Designing a nanobody against DNA polymerase III subunit psi

A tryptophan on one of the target's helices is the most distinctive residue of this site. Around it lie arginines, acidic side chains and a cysteine, with a tyrosine on a nearby loop. The target is the psi subunit of DNA polymerase III.

Target sequence: MTSRRDWQLQQLGITQWSLRRPGALQGEIAISLPEHIRLVMVAETPPSLTEPLISDILRALAVTPDQVLQLTPERVAMLPQDSRCNSWRLGTEASLPLAGAQVSTPAFDELQTSAPARRALWQQICAHEHDFYPQHG

Starting nanobody: QVQLVETGGGLVQAGGSLRLSCATSGFISSAAMVGWYRQAPGKERELVASIFLGGSIYYADSVKGRFTISRDNAKNTISLEMNSLKPDDTAVYYCNIVDFETGIESNWGQGTQVTVSS

Predicted complex (target, then binder):
């Protein structure tokens, strides 16, 4: 709980994402991809990062919850043009305007109950293993 | 369901070495990923080292240069060679695989305790 609105808004960083740009030059909210983010997760309704299946997958990829940026499909279009980050879209068909490995699954509810869907996720991850485990050399 | 048995832990002085071994009942040649994890008291389990099916290897920054993961597909074993051990490496060490058939991590074994004295 903060005692001042301005201090709290600055600390969360969320308000920078909700600020509207004035004028015709910039009519949409600009967002950034923080350097510590290792995974962009895209869904109409992103699942909680504490869901056991999500948590287990992230741990296996050495990604902590604070390294995940969850966006809706509309908000991912607001990222800078040359953004690069591995991404995982759930329940959305459109490829993302991001460089890096892109993996796709059905929506989270189906992923939880479908072994074929989970197998397909890991097949995609393995096909891009250099992006998920970058090698030096 | 895959069963995992970790061995090789023990008490060692700082600067010492240990070699952990993991025997699996499943075929690691078909696993999407094989890995070593550790959990210190009061902390969450963390990935220490892993190998993807295609051979890409990960090491946590805290162990890079000191630990070496390897696998022997013929023997269904995963090993972790640990050198230059530090008290901060004290934890229970677990191996795990991601099974392609289910697309989830196997059940966790009992682990093997590693204790590094100062």
């Amino acid at each position: 709980m903060t005692s001042r609105r301005d201090w709290q808004l600055q600390q969360l960083g969320i308000t920078q994402w909700s600020l509207r740009r004035p004028g015709a030059l910039q009519g949409e909210i600009a967002i950034s991809l923080p350097e510590h983010i290792r995974l962009v997760m895209v869904a109409e309704t992103p699942p909680s990062l504490t869901e056991p299946l999500i948590s287990d997958i992230l741990r296996a990829l050495a990604v902590t919850p604070d390294q995940v940026l969850q966006l809706t499909p509309e908000r991912v279009a607001m990222l800078p043009q040359d953004s690069r980050c591995n991404s995982w879209r759930l329940g959305t068909e459109a490829s993302l305007p991001l460089a890096g490995a892109q993996v796709s699954t059905p929506a989270f509810d189906e992923l939880q109950t479908s072994a074929p869907a989970r197998r397909a996720l890991w097949q995609q991850i393995c096909a891009h293993e250099h992006d998920f485990y970058p090698q030096h050399g | 369901q895959v069963q995992l048995v970790e061995t090789g832990g023990g008490l060692v002085q700082a600067g010492g070495s240990l070699r952990l071994s993991c025997a699996t009942s499943g075929f690691i040649s078909s696993a999407a990923m094989v890995g070593w994890y550790r959990q210190a008291p009061g902390k969450e389990r963390e990935l220490v080292a892993s190998i993807f099916l295609g051979g890409s290897i990960y090491y946590a920054d805290s162990v890079k240069g000191r630990f070496t993961i390897s696998r022997d597909n013929a023997k269904n074993t995963i090993s972790l060679e640990m050198n230059s051990l530090k008290p901060d490496d004290t934890a229970v060490y677990y191996c795990n695989i991601v099974d392609f058939e289910t697309g989830i991590e196997s059940n966790w074994g009992q682990g093997t305790q590693v204790t590094v004295s100062s």

Numbering is sequential along each chain and follows no antibody scheme. Every structure is computed, and every effect comes from comparing modelled interfaces, with nothing measured. Each mutant carries swaps in the nanobody and is compared with the template, the best design so far, which stays unless replaced.

Consider Phe52→Leu/Ser56→Thr, which is predicted to worsen binding greatly. In the template's CDR2, Phe52 lies against target Leu61, Ile125, Glu129, Phe132 and Tyr133, while Ser56 hydrogen-bonds to target Glu129. The mutant has no reliable placement on the target, so its contacts cannot explain the loss.

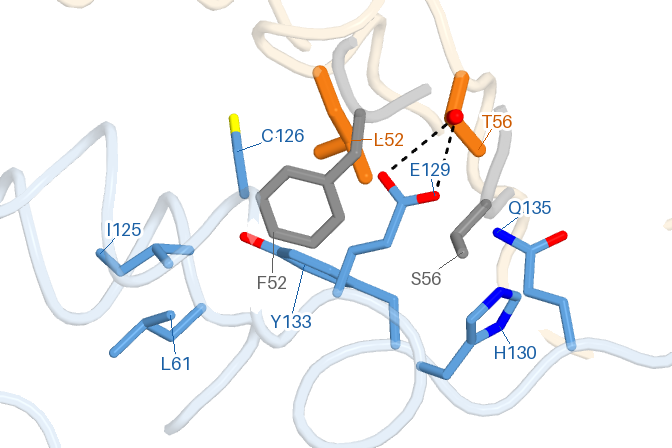
Phe52→Leu/Ser56→Thr near target Leu61, Ile125, Glu129 and Tyr133, with old side chains gray, new ones orange and target residues blue. These views use one predicted model apiece and draw its polar contacts as dashes; only those that persist from model to model count as bonds in the text.

For Ala32→Leu/Tyr58→Val, the computed verdict is strongly detrimental. Ala32 in CDR1 touches target Trp122, and Tyr58 in CDR2 rests on target Ala62 and Tyr133. Leucine may crowd the tryptophan, or valine may lack the ring's reach, but the model settles on no arrangement that could tell us.

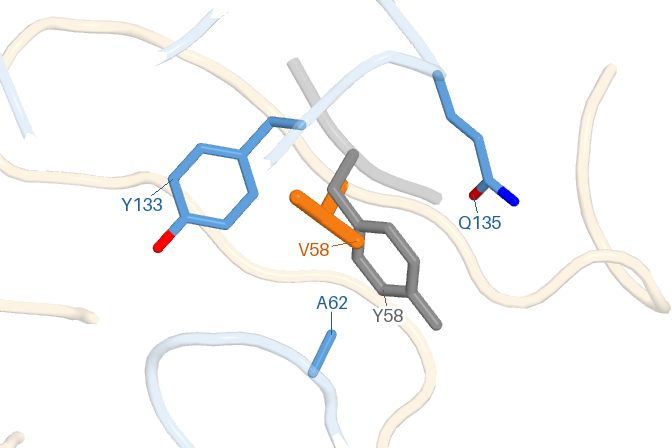
Tyr58→Val beside target Ala62, Tyr133 and Gln135.

According to the model, Leu53→Ile/Ser56→Thr increases binding. Nanobody Leu53 only grazes target Cys126 and Glu129, whereas isoleucine sits against the cysteine. Threonine retains a hydroxyl and the hydrogen bonds to Glu129. Nanobody Met33 also gains target Trp122, although Glu101 loses a backbone bond to target Arg119. Closer nonpolar packing may explain the gain, and this pair becomes the template.

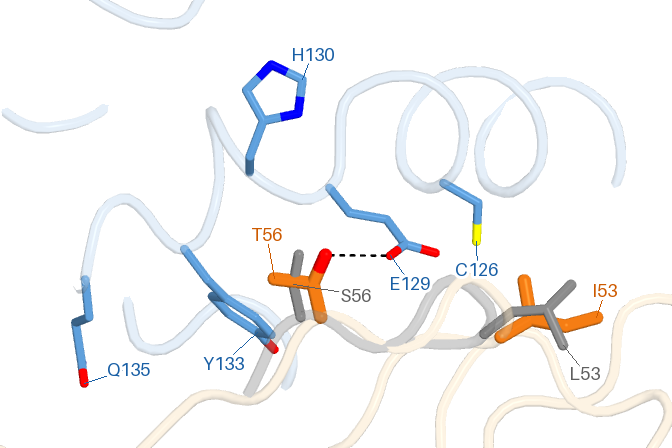
Leu53→Ile/Ser56→Thr beside target Cys126, Glu129 and His130.

The expected effect of Ser50→Trp/Ile104→Trp on affinity is very harmful. In CDR2, Ser50's hydrogen bond to target Tyr133 gives way to contact with target Arg59. In CDR3, Ile104 touches target Arg118, while tryptophan spreads farther, reaching target Leu53, Asp56, Trp122 and Ile125, among others. The nanobody shifts, and its Ala32 and Arg45 lose their contacts. The bulky rings probably displace an arrangement that fits better.

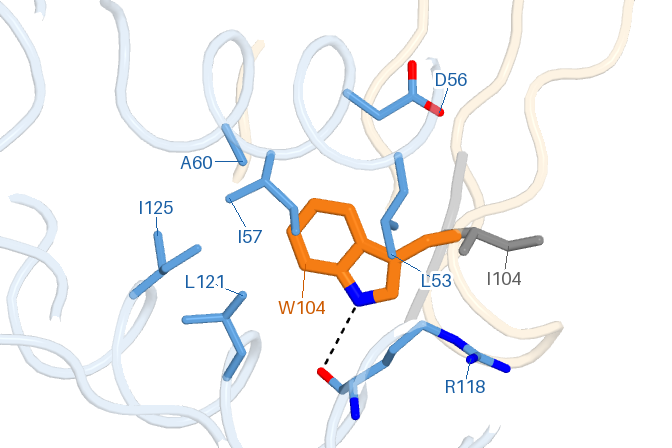
Ile104→Trp among target Leu53, Asp56, Arg118 and Ile125.

Consider Ile104→Arg, which is predicted to improve binding. Arginine keeps the contact with target Arg118, and its long chain also reaches target Leu53. That reach may help, but the contacts explain the gain only partly: like charges now sit close together, and nanobody Arg45 and Gly103 lose backbone hydrogen bonds. Arg104 joins the template.

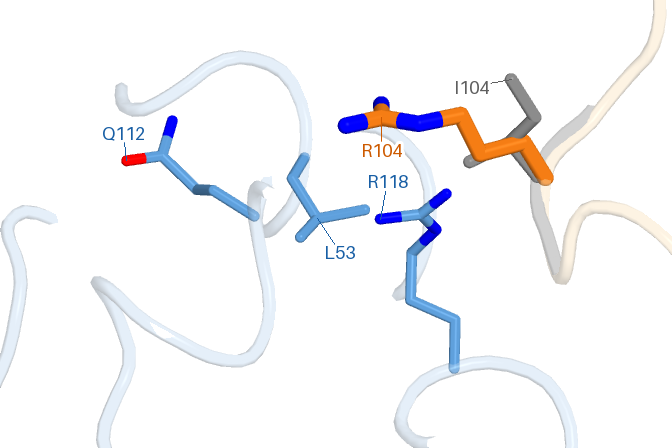
Ile104→Arg beside target Leu53, Gln112 and Arg118.

The computed verdict on Gly54→Pro/Thr56→Asp is a large loss. Both original residues hydrogen-bond to target Glu129. Proline has no backbone NH to donate, and aspartate brings a negative charge toward the glutamate. Either could hurt, although no dependable structure emerges to show it.

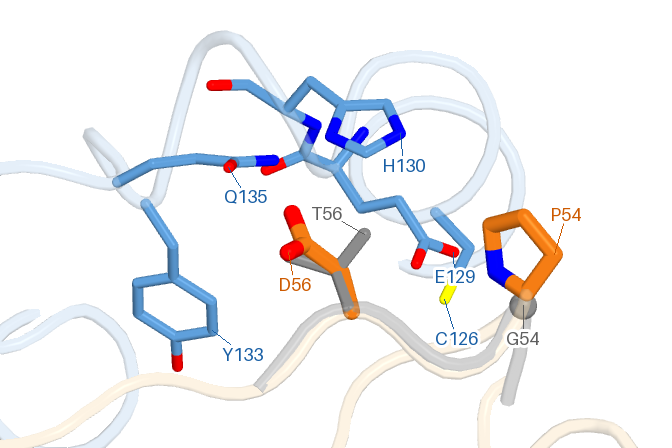
Gly54→Pro/Thr56→Asp laid onto the earlier design's pose, near target Cys126, Glu129 and His130.

In the model, Phe52→Leu/Gly54→Tyr strengthens binding. Leucine keeps phenylalanine's contacts with target Glu129 and Tyr133 but gives up Ile125 and Cys126. Tyr54 preserves the backbone bond to Glu129 and lays its side chain over that residue and Cys126. Nanobody Ile57 gains a backbone bond to target Gln135, while Arg104 leaves target Leu53.

Both swaps enter the template. Leu52 and Thr56, which fare badly in the first mutant, now coexist, perhaps because their new neighbors cover the helix that leucine leaves exposed.

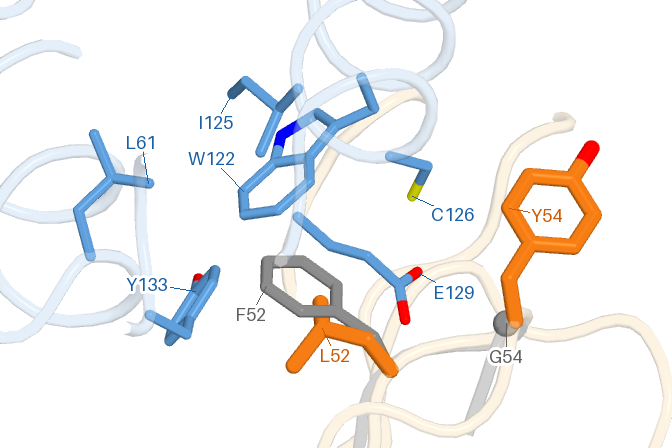
Phe52→Leu/Gly54→Tyr beside target Ile125, Cys126, Glu129 and Tyr133.

The predicted effect of Tyr58→Leu/Tyr59→Phe on affinity is sharply negative. Leu58 still meets target Tyr133 but no longer Ala62. Tyr59 only brushes target Gln135, and phenylalanine finds no lasting partner. Despite new contacts from CDR3, nanobody Met33, Gly55 and Phe100 each lose a contact, suggesting that the ring at 58 helps seat the wider interface.

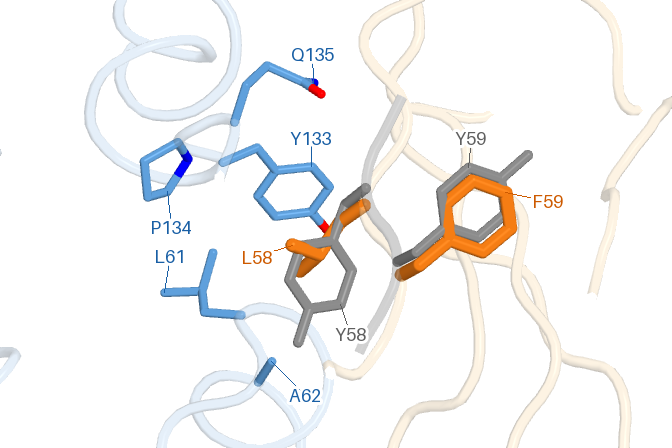
Tyr58→Leu/Tyr59→Phe near target Ala62, Tyr133 and Gln135.

Take Ile53→Leu/Gly103→Tyr, which is expected to weaken binding severely. It removes the isoleucine resting on target Cys126 and puts a ring where CDR3's glycine skims target Arg118, Arg119 and Trp122. Crowding is plausible, but the modelled placement is too uncertain to confirm it.

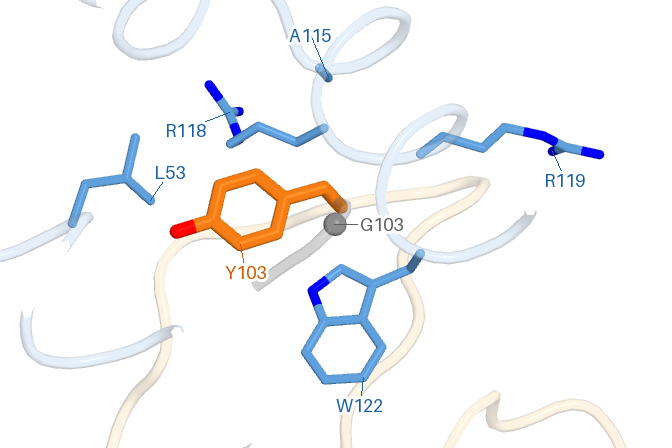
Gly103→Tyr laid onto the earlier design's pose, near target Arg118, Arg119 and Trp122.

For Thr56→Asp/Phe100→Ser, the modelled verdict is strongly unfavorable. Asp56 in the nanobody keeps the backbone bond to target Glu129 and gains a bond to His130, but replaces the hydroxyl's bond to Glu129 with a like charge. Phe100 in CDR3 covers target Arg119, Trp122, Gln123 and Cys126, whereas serine hardly reaches Arg119. Repulsion and lost packing may both contribute.

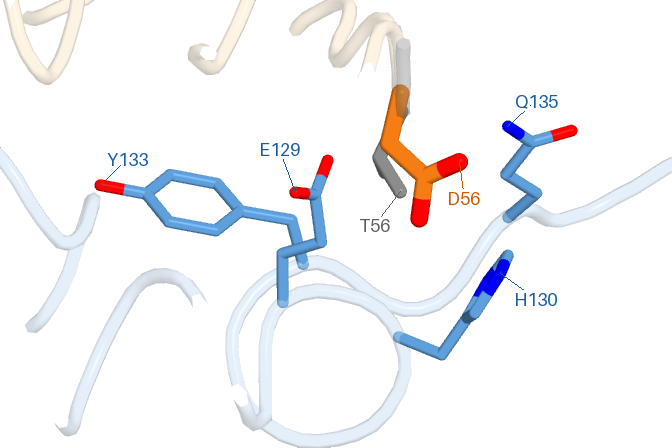
Thr56→Asp beside target Glu129, His130 and Tyr133.

According to the model, Leu52→Asn/Thr102→Tyr greatly decreases binding. Asparagine leaves target Glu129 and Tyr133 to hydrogen-bond with the backbone of target Ala60. In CDR3, Thr102's backbone bond to target Arg118 dwindles to a faint touch. The nanobody moves, and its framework residues Tyr37 and Arg45 come away from target Arg59. A polar group may be a poor substitute for nonpolar packing at 52.

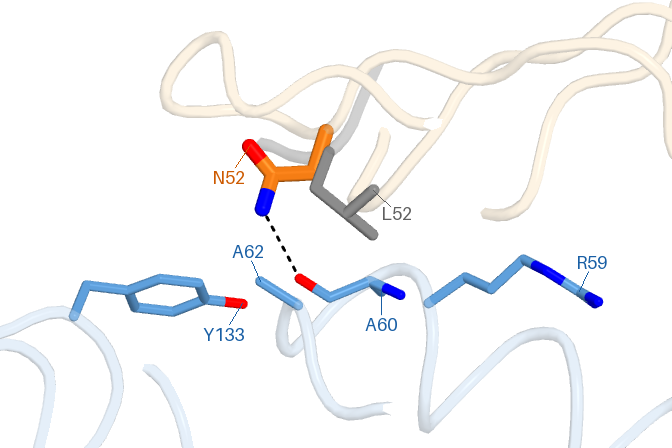
Leu52→Asn with the old binder laid onto the new pose, near target Arg59, Ala60 and Tyr133.

The expected effect of Ile53→Met/Tyr58→Met on affinity is a steep drop. Flexible chains replace the branched residue on target Cys126 and the ring on target Ala62 and Tyr133. Rigid shapes may suit these spots better, though the mutant yields no trustworthy complex to inspect.

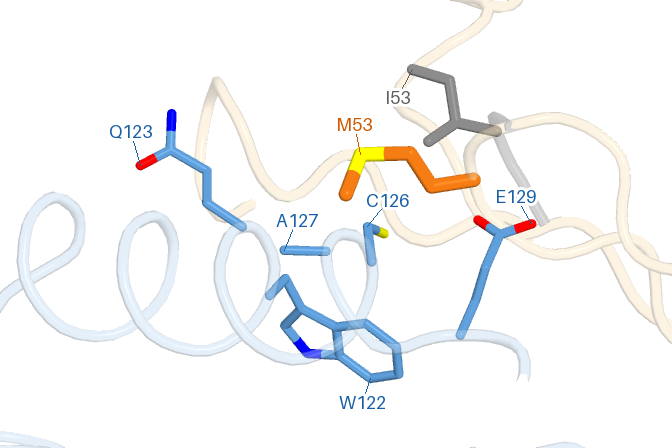
Ile53→Met laid onto the earlier design's pose, near target Trp122, Cys126 and Glu129.

Consider Tyr59→His, which is predicted to leave binding about the same. The marginal contact with target Gln135 fades, and nanobody Lys64 gains a bond to the backbone of target His136. Tyr59 stays in the template. This tolerance hints that position 58 accounts for the earlier Tyr58→Leu/Tyr59→Phe result.

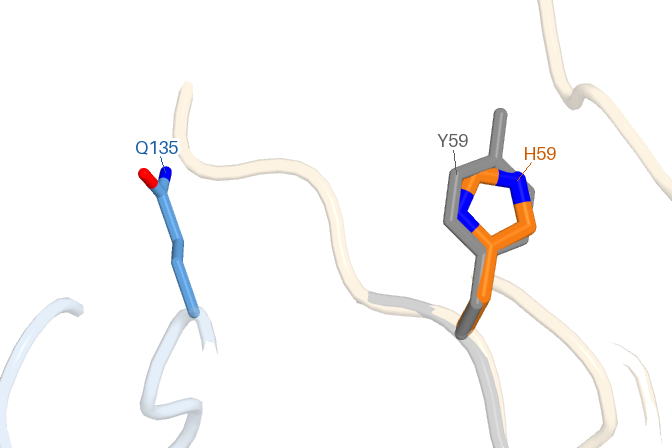
Tyr59→His beside target Gln135.

The computed verdict on Thr56→Ser/Phe100→Arg is highly detrimental. Serine keeps the hydrogen bonds to target Glu129 but loses His130, and nanobody Ile57 loses its bond to target Gln135. Arg100 abandons the phenylalanine's patch and scarcely touches target Arg119, itself positively charged. The missing ring is the likelier cause, though the swaps are not separated.

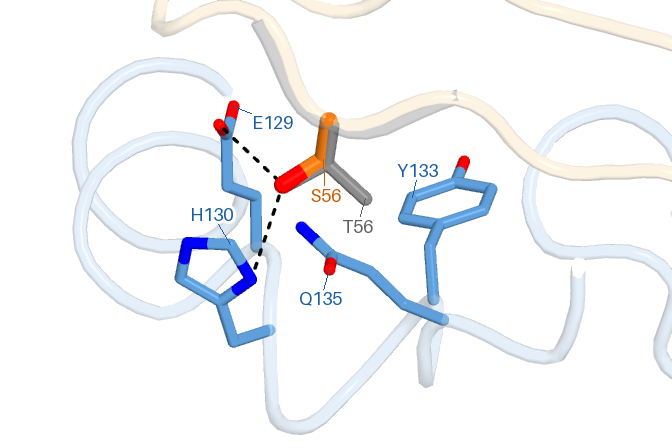
Thr56→Ser beside target Glu129, His130 and Gln135.

In the model, Phe100→Leu reduces binding drastically. Phenylalanine spans target Arg119, Trp122, Gln123 and Cys126, and with leucine the nanobody has no convincing placement. This swap stands alone, so it suggests that being hydrophobic is not enough here. A broad, flat ring would also explain the serine and arginine results.

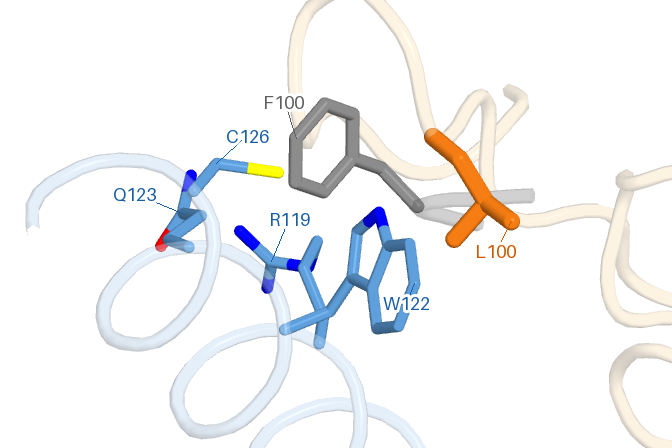
Phe100→Leu among target Arg119, Trp122, Gln123 and Cys126.

The best design overall carries Phe52→Leu/Leu53→Ile/Gly54→Tyr/Ser56→Thr/Ile104→Arg. Its interface is confidently modelled, and it is predicted to bind far better than the start.

Final nanobody: QVQLVETGGGLVQAGGSLRLSCATSGFISSAAMVGWYRQAPGKERELVASILIYGTIYYADSVKGRFTISRDNAKNTISLEMNSLKPDDTAVYYCNIVDFETGRESNWGQGTQVTVSS

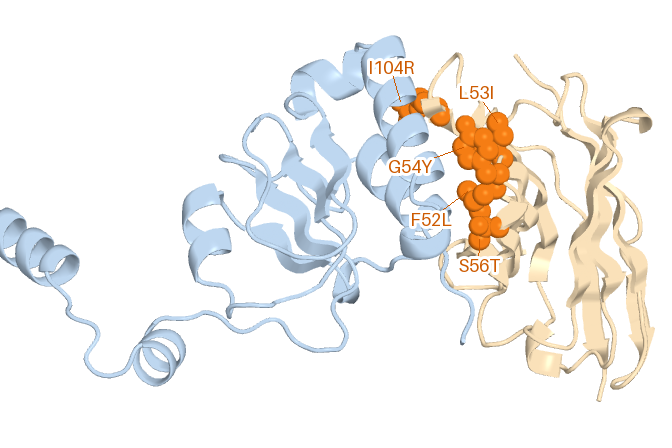
The whole final complex, with the target pale blue, the nanobody pale orange and side chains that differ from the start as orange spheres.

The predictions favor a binder that covers the target's helix from Arg118 to His130 and reaches Tyr133. The clearest preference is for phenylalanine at nanobody position 100, against target Trp122. In CDR2, they favor nonpolar side chains at 52 and 53, with Ile53 and Tyr54 over target Cys126, and Tyr58 against target Ala62 and Tyr133. Target Glu129 is best met by backbone hydrogen bonds from 54 to 56 and a hydroxyl at 56. Arginine is favored at 104, where the final model shows a salt bridge to target Asp56, beside another from nanobody Glu105 to target Arg59.

The predictions argue against losing the rings at 58 and 100. On the weaker evidence of paired swaps, they also discourage proline at 54, an acid at 56, asparagine at 52, and added bulk at 32, 50, 102 or 103.